The surface this binder covers on its target, a macro domain-containing protein, takes in a greasy helix face, a gap between two strands, and a glycine-rich loop leading into a charged helix. The binder is a 72-residue miniprotein that reaches across all three.

Target sequence: MINYIKGNLFTSNSKILVNTVNTVGVMGKGIASDFKRIYPKMFEEYKALCDAKKFDIGELFLYKTQNKWILNFPTKKHWKSPSKLEYIEKGLIELINKANELKLNDIAMPKLGCGNGGLDWETQVKPLLKNT

Starting binder: QPNPDPPLGRALLEFERNGGRLEEFQLKVYSDTPADDDGPELKPESQLPPRRRAIVRRARAEAEGLRSERQR

The binder's first helix lies against target L92, I93 and I96. Its single strand, residues 26 to 30, hydrogen-bonds to the target strands on either side. A long loop then leads to its second helix, beside target D34, R37 and I38.

Every structure and outcome here is computed, and no binding has been measured. Each design adds substitutions to the running best, initially the starting binder, and is compared with it.

## Design 1: V29I/A35S/V56F

V29I/A35S/V56F comes out far behind in the prediction. In the binder's strand, I29 keeps valine's backbone hydrogen bonds and its contacts with target Y4, M109 and W121, but loses K111. The loop residue S35 now touches target G30, and F56 in the second helix adds target I38. These modest changes do not explain so large a drop, and no single substitution can be blamed.

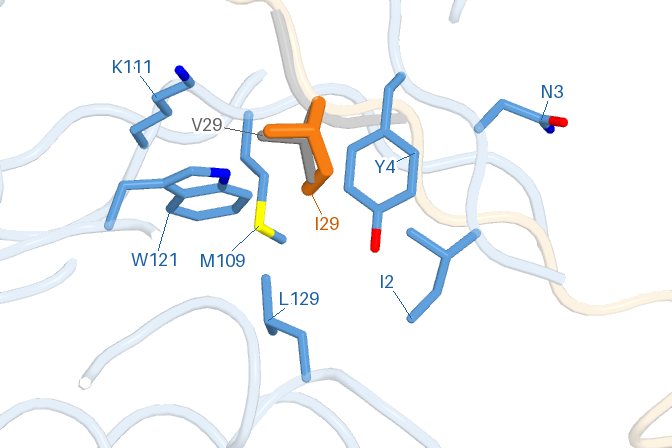
V29I near target Y4, M109, K111 and W121, with the old side chain in gray, the new one in orange and the target's residues in blue. In every panel, a dashed line is a polar contact in that particular model; the text goes by what most predictions agree on, which may be fewer bonds.

## Design 2: R60K

With R60K, the prediction stays about level. In the binder's second helix, arginine hydrogen-bonds to the backbone of target R37 and leans on I38. Lysine rests against both without that bond, which suggests the bond adds little. The starting binder remains the running best.

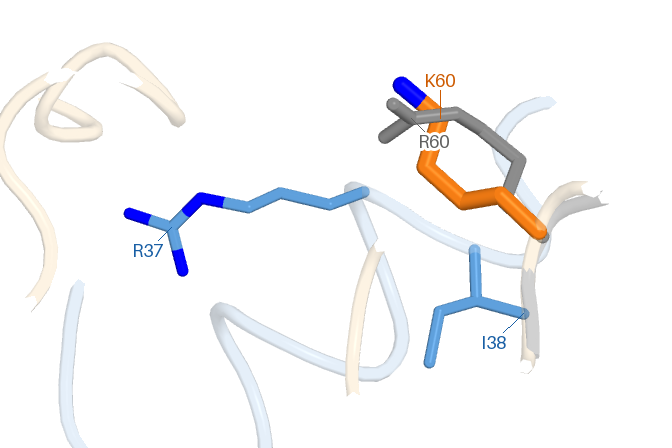
R60K beside target R37 and I38.

## Design 3: L12F

L12F comes out ahead in the prediction and becomes the running best. This position in the binder's first helix faces target I96 and T132, and phenylalanine touches the same partners as leucine. The likely gain is in fit, with a broad, flat ring covering more of this largely nonpolar patch.

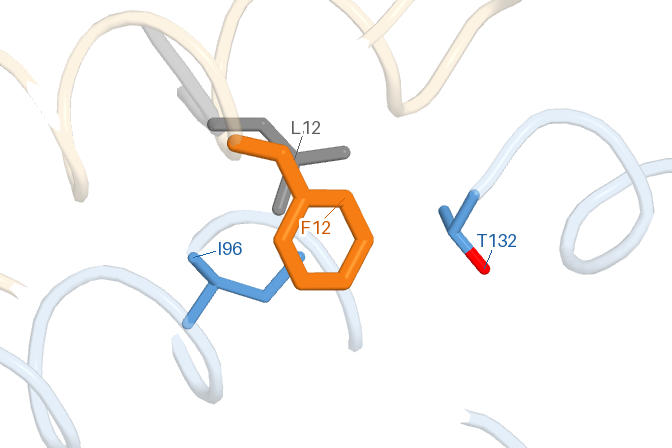
L12F against target I96 and T132.

## Design 4: P7L/V29A/K43G

The prediction puts P7L/V29A/K43G behind the running best. In the binder's first helix, L7 meets target I93 where proline met E89, and in its loop G43 preserves the backbone hydrogen bond to target R37. A29 keeps the strand pairing but no longer reaches target M109 or K111. An underfilled pocket is a plausible cost, though the other substitutions may share in it.

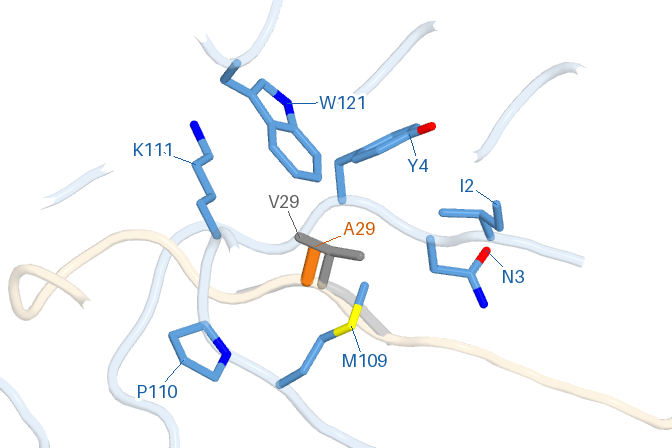
V29A among target Y4, M109, K111 and W121.

## Design 5: F12Y

F12Y runs about even in the prediction, so F12 stays. Tyrosine keeps target I96, trades T132 for M1 and N131, and hydrogen-bonds to the backbone of L129. Meanwhile binder F25 loses its backbone bond to target M1. The ring seems to be what counts, with no net benefit from the hydroxyl.

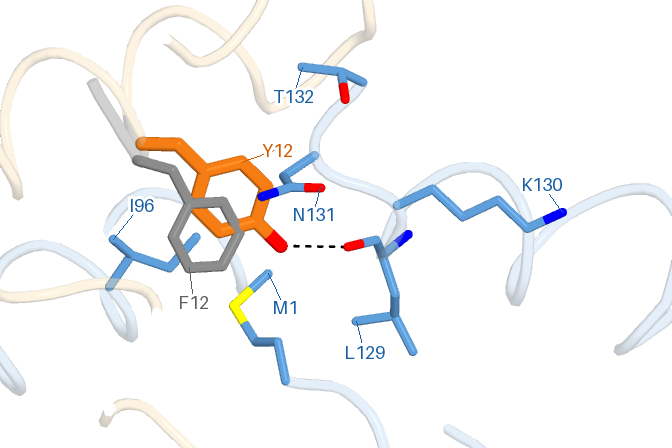
F12Y with target M1, I96, L129, N131 and T132.

## Design 6: F12G

Next is F12G, which falls far behind in the prediction. Glycine has no side chain to offer target I96 and T132, and the damage spreads along the helix: binder P7 loses target E89, and binder L8 loses target L92 and I93. Glycine also tends to destabilize helices, so both packing and shape may suffer.

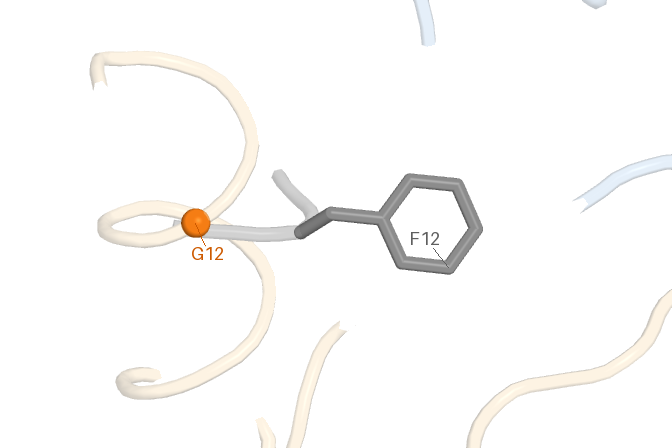
F12G, with the old binder laid onto the new pose and no target residue near enough to draw.

## Design 7: F25M/Y30W/L42F

F25M/Y30W/L42F finishes behind in the prediction. Just before the binder's strand, M25 keeps a backbone bond to target M1 but gives up the ring's contacts around target A99 and I107. W30 has the same neighbours as tyrosine, without the hydrogen bond to target S12, and F42 in the loop adds target G28. The lost packing at 25 is a reasonable suspect, but it is not tested alone.

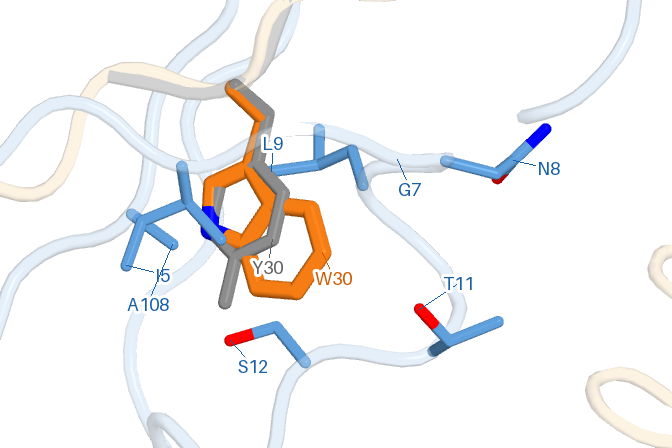
Y30W among target I5, G7, N8, L9, S12 and A108.

## Design 8: P6T/K28Y/L42N

P6T/K28Y/L42N moves ahead in the prediction and is carried forward, with F12, as the running best. Binder T6, like the proline it replaces, only grazes target N131. In the strand, K28 had a salt bridge to target D106 and a hydrogen bond to S14. Y28 gives these up and lays its ring across target N3, I5, D106 and A108, keeping the backbone pairing.

In the binder's loop, leucine at 42 rested against target S33, K36 and R37. Asparagine instead hydrogen-bonds to K36 and to the backbone of target M27 and G28, a natural job for a small amide beside an exposed loop. Both Y28 and N42 look useful, but their contributions cannot be separated.

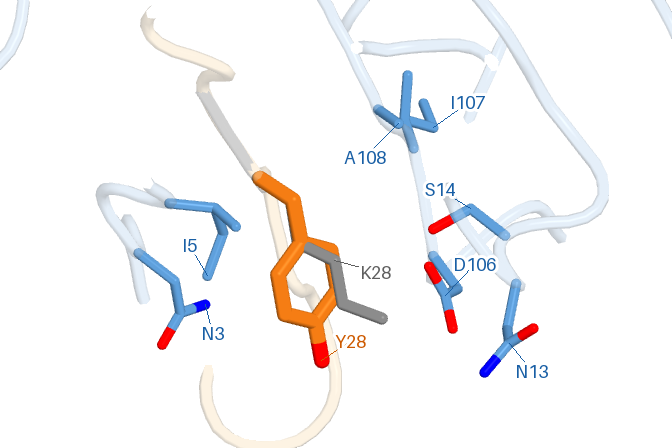
K28Y with target N3, I5, S14, D106 and A108.

## Design 9: P2Y/G39L/A59L

For P2Y/G39L/A59L, the prediction lands far behind. Binder Y2 settles against target T132 and L39 against target K29, where the old residues made only glancing contact. L59, in the second helix, meets target F10 and I38 just as alanine did. Elsewhere, binder N3 and D32 lose touch with target T132 and N8 respectively. The added bulk or the loss of a flexible loop glycine may strain the fit, but the contacts do not single out a cause.

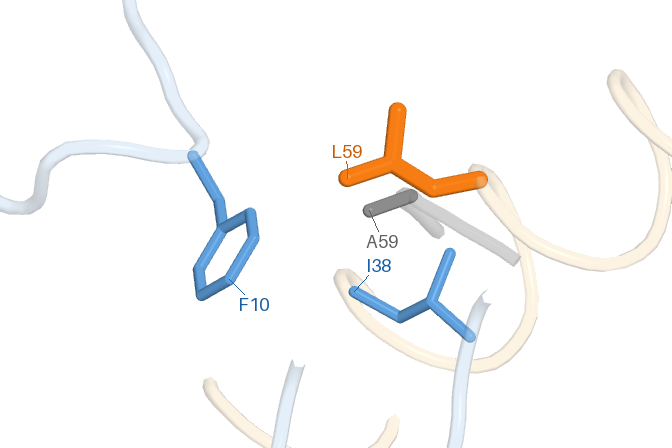
A59L beside target F10 and I38.

## Design 10: L66R

L66R leaves the prediction essentially unchanged and is not kept. The position lies in the binder's tail, beyond the second helix, and neither residue makes lasting contact with the target. That probably explains why a swap from greasy to charged matters so little.

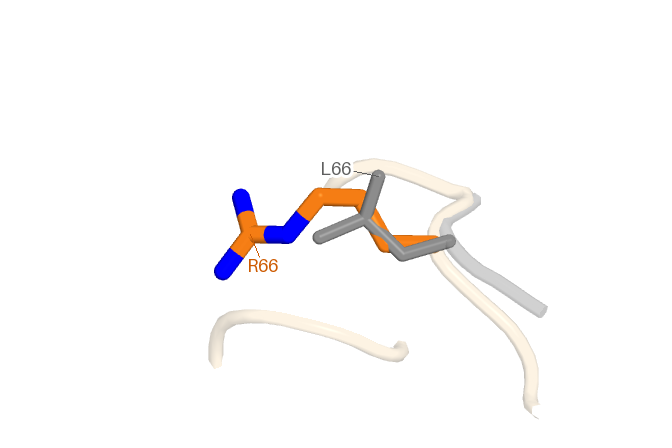
L66R, with no target residue close enough to draw.

## Design 11: F12D

F12D drops far behind in the prediction. Aspartate loses the ring's hold on target I96 and T132, binder N3 comes away from T132 as well, and binder P7 leaves target E89. A short, charged side chain prefers water to a greasy surface, so, like glycine, it probably leaves this end of the binder poorly anchored.

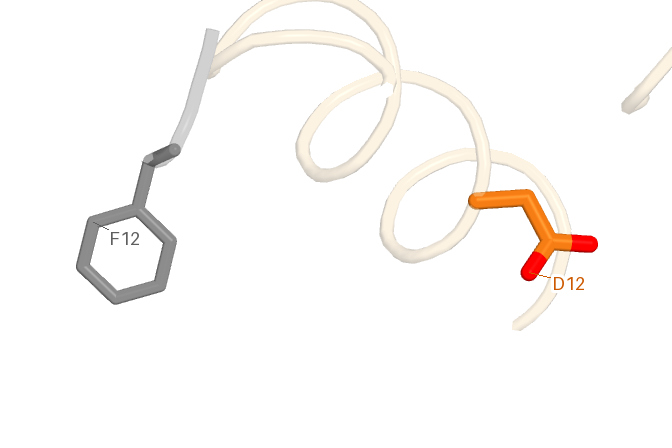
F12D, shown with the old binder laid onto the new pose and no target residue within drawing range.

## Design 12: V29T

The prediction for V29T is about level with the running best, which keeps its valine. Threonine holds the strand pairing and the contacts with target M109 and W121. It loses target Y4 and K111 but adds a hydrogen bond to the backbone of target N3. Its valine-like shape and that bond may offset the extra polarity.

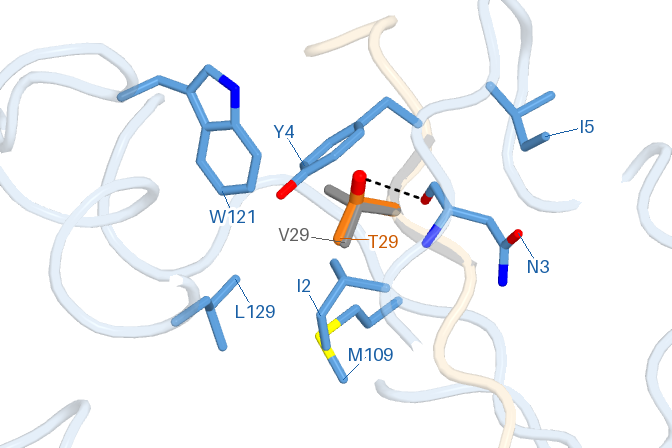
V29T among target N3, Y4, M109 and W121.

## Design 13: P2S/Y30L/S31T

P2S/Y30L/S31T comes out behind in the prediction. Binder S2 hardly meets target T132, much like proline. L30 keeps tyrosine's neighbours but cannot hydrogen-bond to target S12. Just past the strand, T31 moves its side-chain hydrogen bond from the backbone of target G7 to that of I5 and touches K111. Leucine may fill its site less well than a ring, though the substitutions are not separated here.

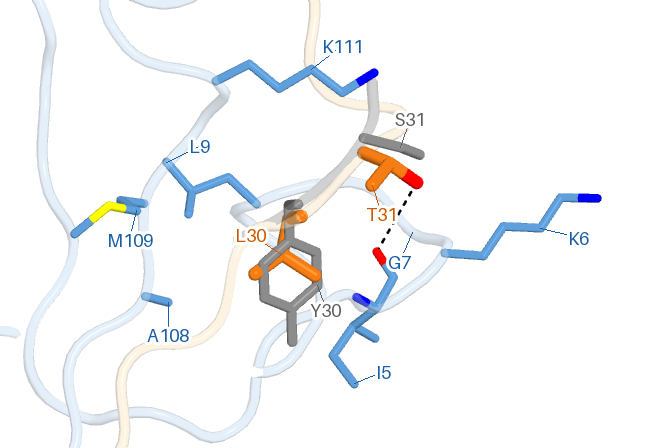
Y30L and S31T near target I5, G7, L9, A108 and K111.

## Design 14: P34E/N42E/A59L

With P34E/N42E/A59L, the design slips behind in the prediction. In the binder's loop, E34 gains hydrogen bonds to target N116 and the backbone of I31. E42 forms a salt bridge with target K36 but loses asparagine's bonds to the backbone of M27 and G28. L59 again keeps alanine's partners. Exposed salt bridges often bring little, and this one may not repay the lost bonds, although removing a proline or enlarging 59 could also be responsible.

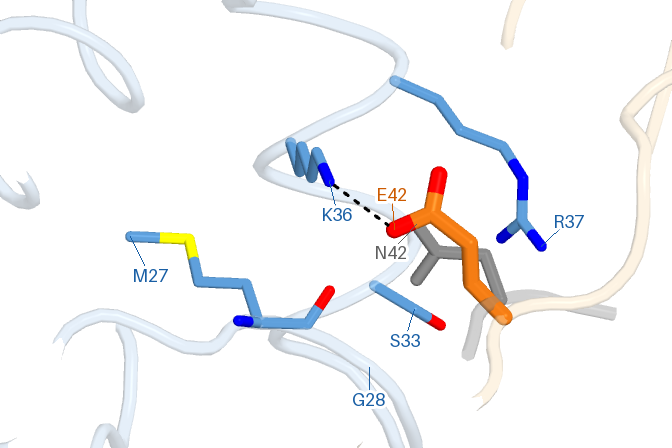
N42E near target M27, G28 and K36.

## Design 15: L8R/F15W/Y30R

L8R/F15W/Y30R ends up far behind in the prediction, and the binder sits differently on the target. In the first helix, R8 loses leucine's contacts with target L92, I93, I96 and T132, while W15 leaves I96 and only brushes N100. In the strand, R30 loses target A108 and the hydrogen bond to S12. Putting charges into two largely nonpolar sites is a likely cause, with each substitution's share unknown.

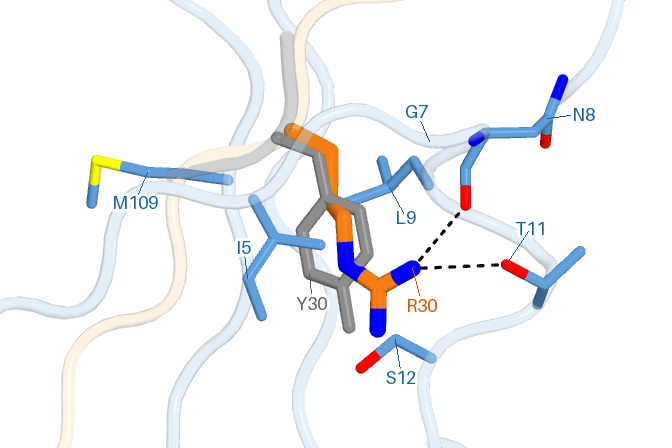
Y30R among target I5, G7, N8, L9 and S12.

## Design 16: E24Q/V29W/D32T

The prediction leaves E24Q/V29W/D32T far behind. The binder again changes position. Its Q24 gains hydrogen bonds to the target backbone around L104 to I107, but T32 loses aspartate's contacts with target G7 and N8. W29 no longer touches target M109 or W121 and loses its backbone pairing with target N3. Tryptophan is probably too large for valine's pocket, though it does not act alone.

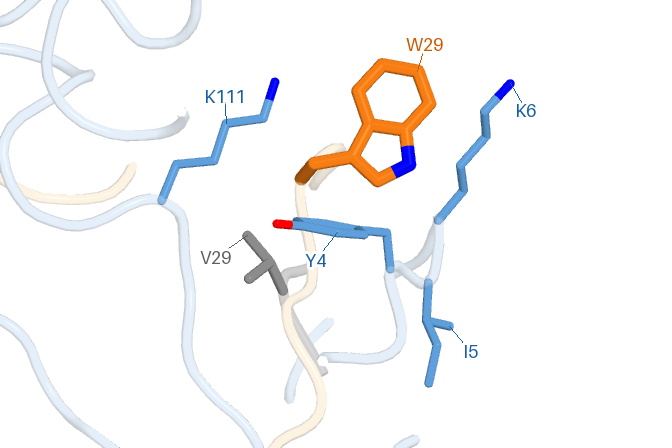
V29W near target Y4, I5, K6 and K111, with the old binder laid onto the new pose.

## Design 17: Y30F

Y30F neither gains nor loses noticeably in the prediction, and Y30 stays. Phenylalanine keeps the ring's contacts, including target I5, L9 and A108, and drops the hydrogen bond to S12. That bond therefore looks dispensable, and its loss alone is unlikely to explain the earlier setbacks involving this position.

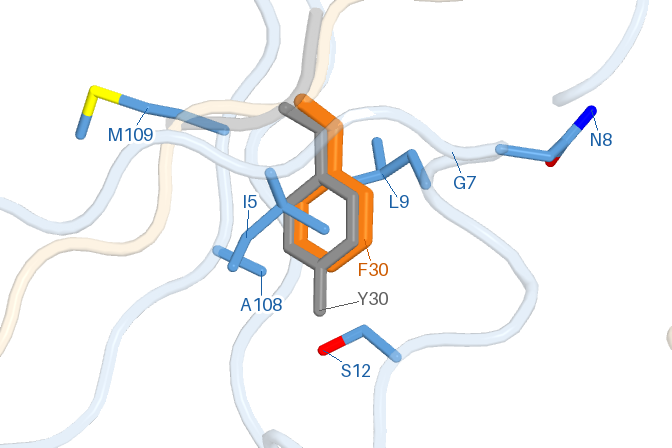
Y30F among target I5, L9, S12 and A108.

## Design 18: F12M

F12M trails the running best in the prediction. Methionine still touches target I96 and T132, but binder A11 loses I96 and binder N3 loses T132. Taken with leucine, this suggests that being greasy is not enough here, and that a rigid ring seats the helix better.

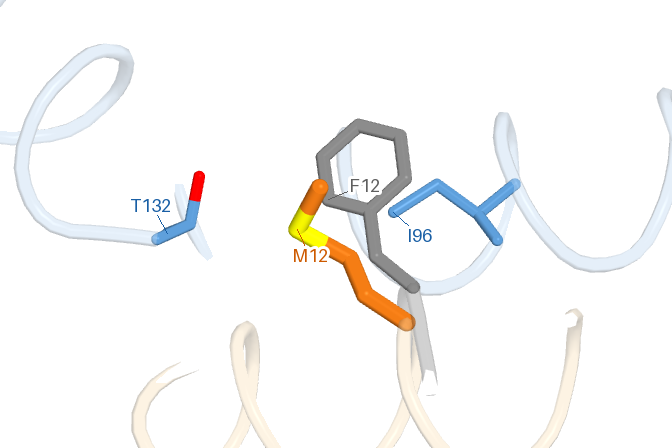
F12M against target I96 and T132.

## What this target wants from a binder

The best overall is design 8, which carries P6T/L12F/K28Y/L42N. It comes out far ahead of the starting binder in the prediction, with a confidently modelled interface.

Final binder: QPNPDTPLGRAFLEFERNGGRLEEFQLYVYSDTPADDDGPENKPESQLPPRRRAIVRRARAEAEGLRSERQR

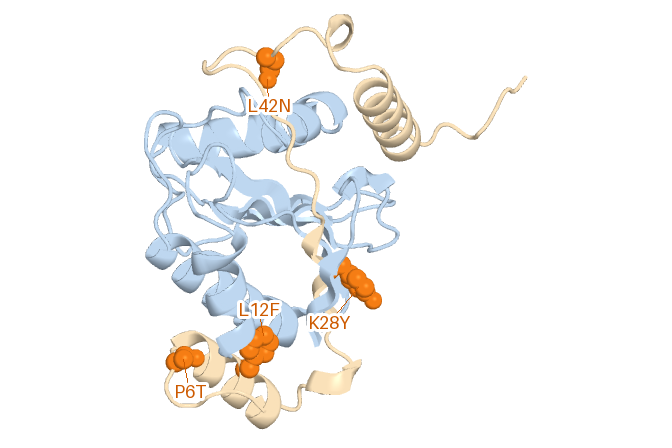
The final complex, with the target in pale blue, the binder in pale orange and the side chains that differ from the start as orange spheres.

The predictions favor a nonpolar face on the binder's first helix, with L8, A11, F12 and F15 around target I96. The evidence is clearest at 12, where phenylalanine or tyrosine does best, leucine and methionine do less well, and glycine and aspartate do far worse.

They also favor a strand paired with the target on both sides, with a small branched residue at 29, valine or threonine, and phenylalanine or tyrosine at 30. F25 and L27 add nonpolar contacts around target I107. Y28 and a hydrogen-bonding N42 belong to the best design, although their support comes only from a combined change. In the second helix, which covers target D34 to Y39, position 60 accepts either arginine or lysine, and 66 in the tail tolerates a charge.

Suggested with less certainty, because the substitutions came in groups, is to avoid arginine at 8 or 30, a much smaller or larger residue at 29, and extra bulk at 59. Across these predictions, a new hydrogen bond or salt bridge is no guarantee of progress, and the clearest gain comes from matching a side chain's shape to a nonpolar patch.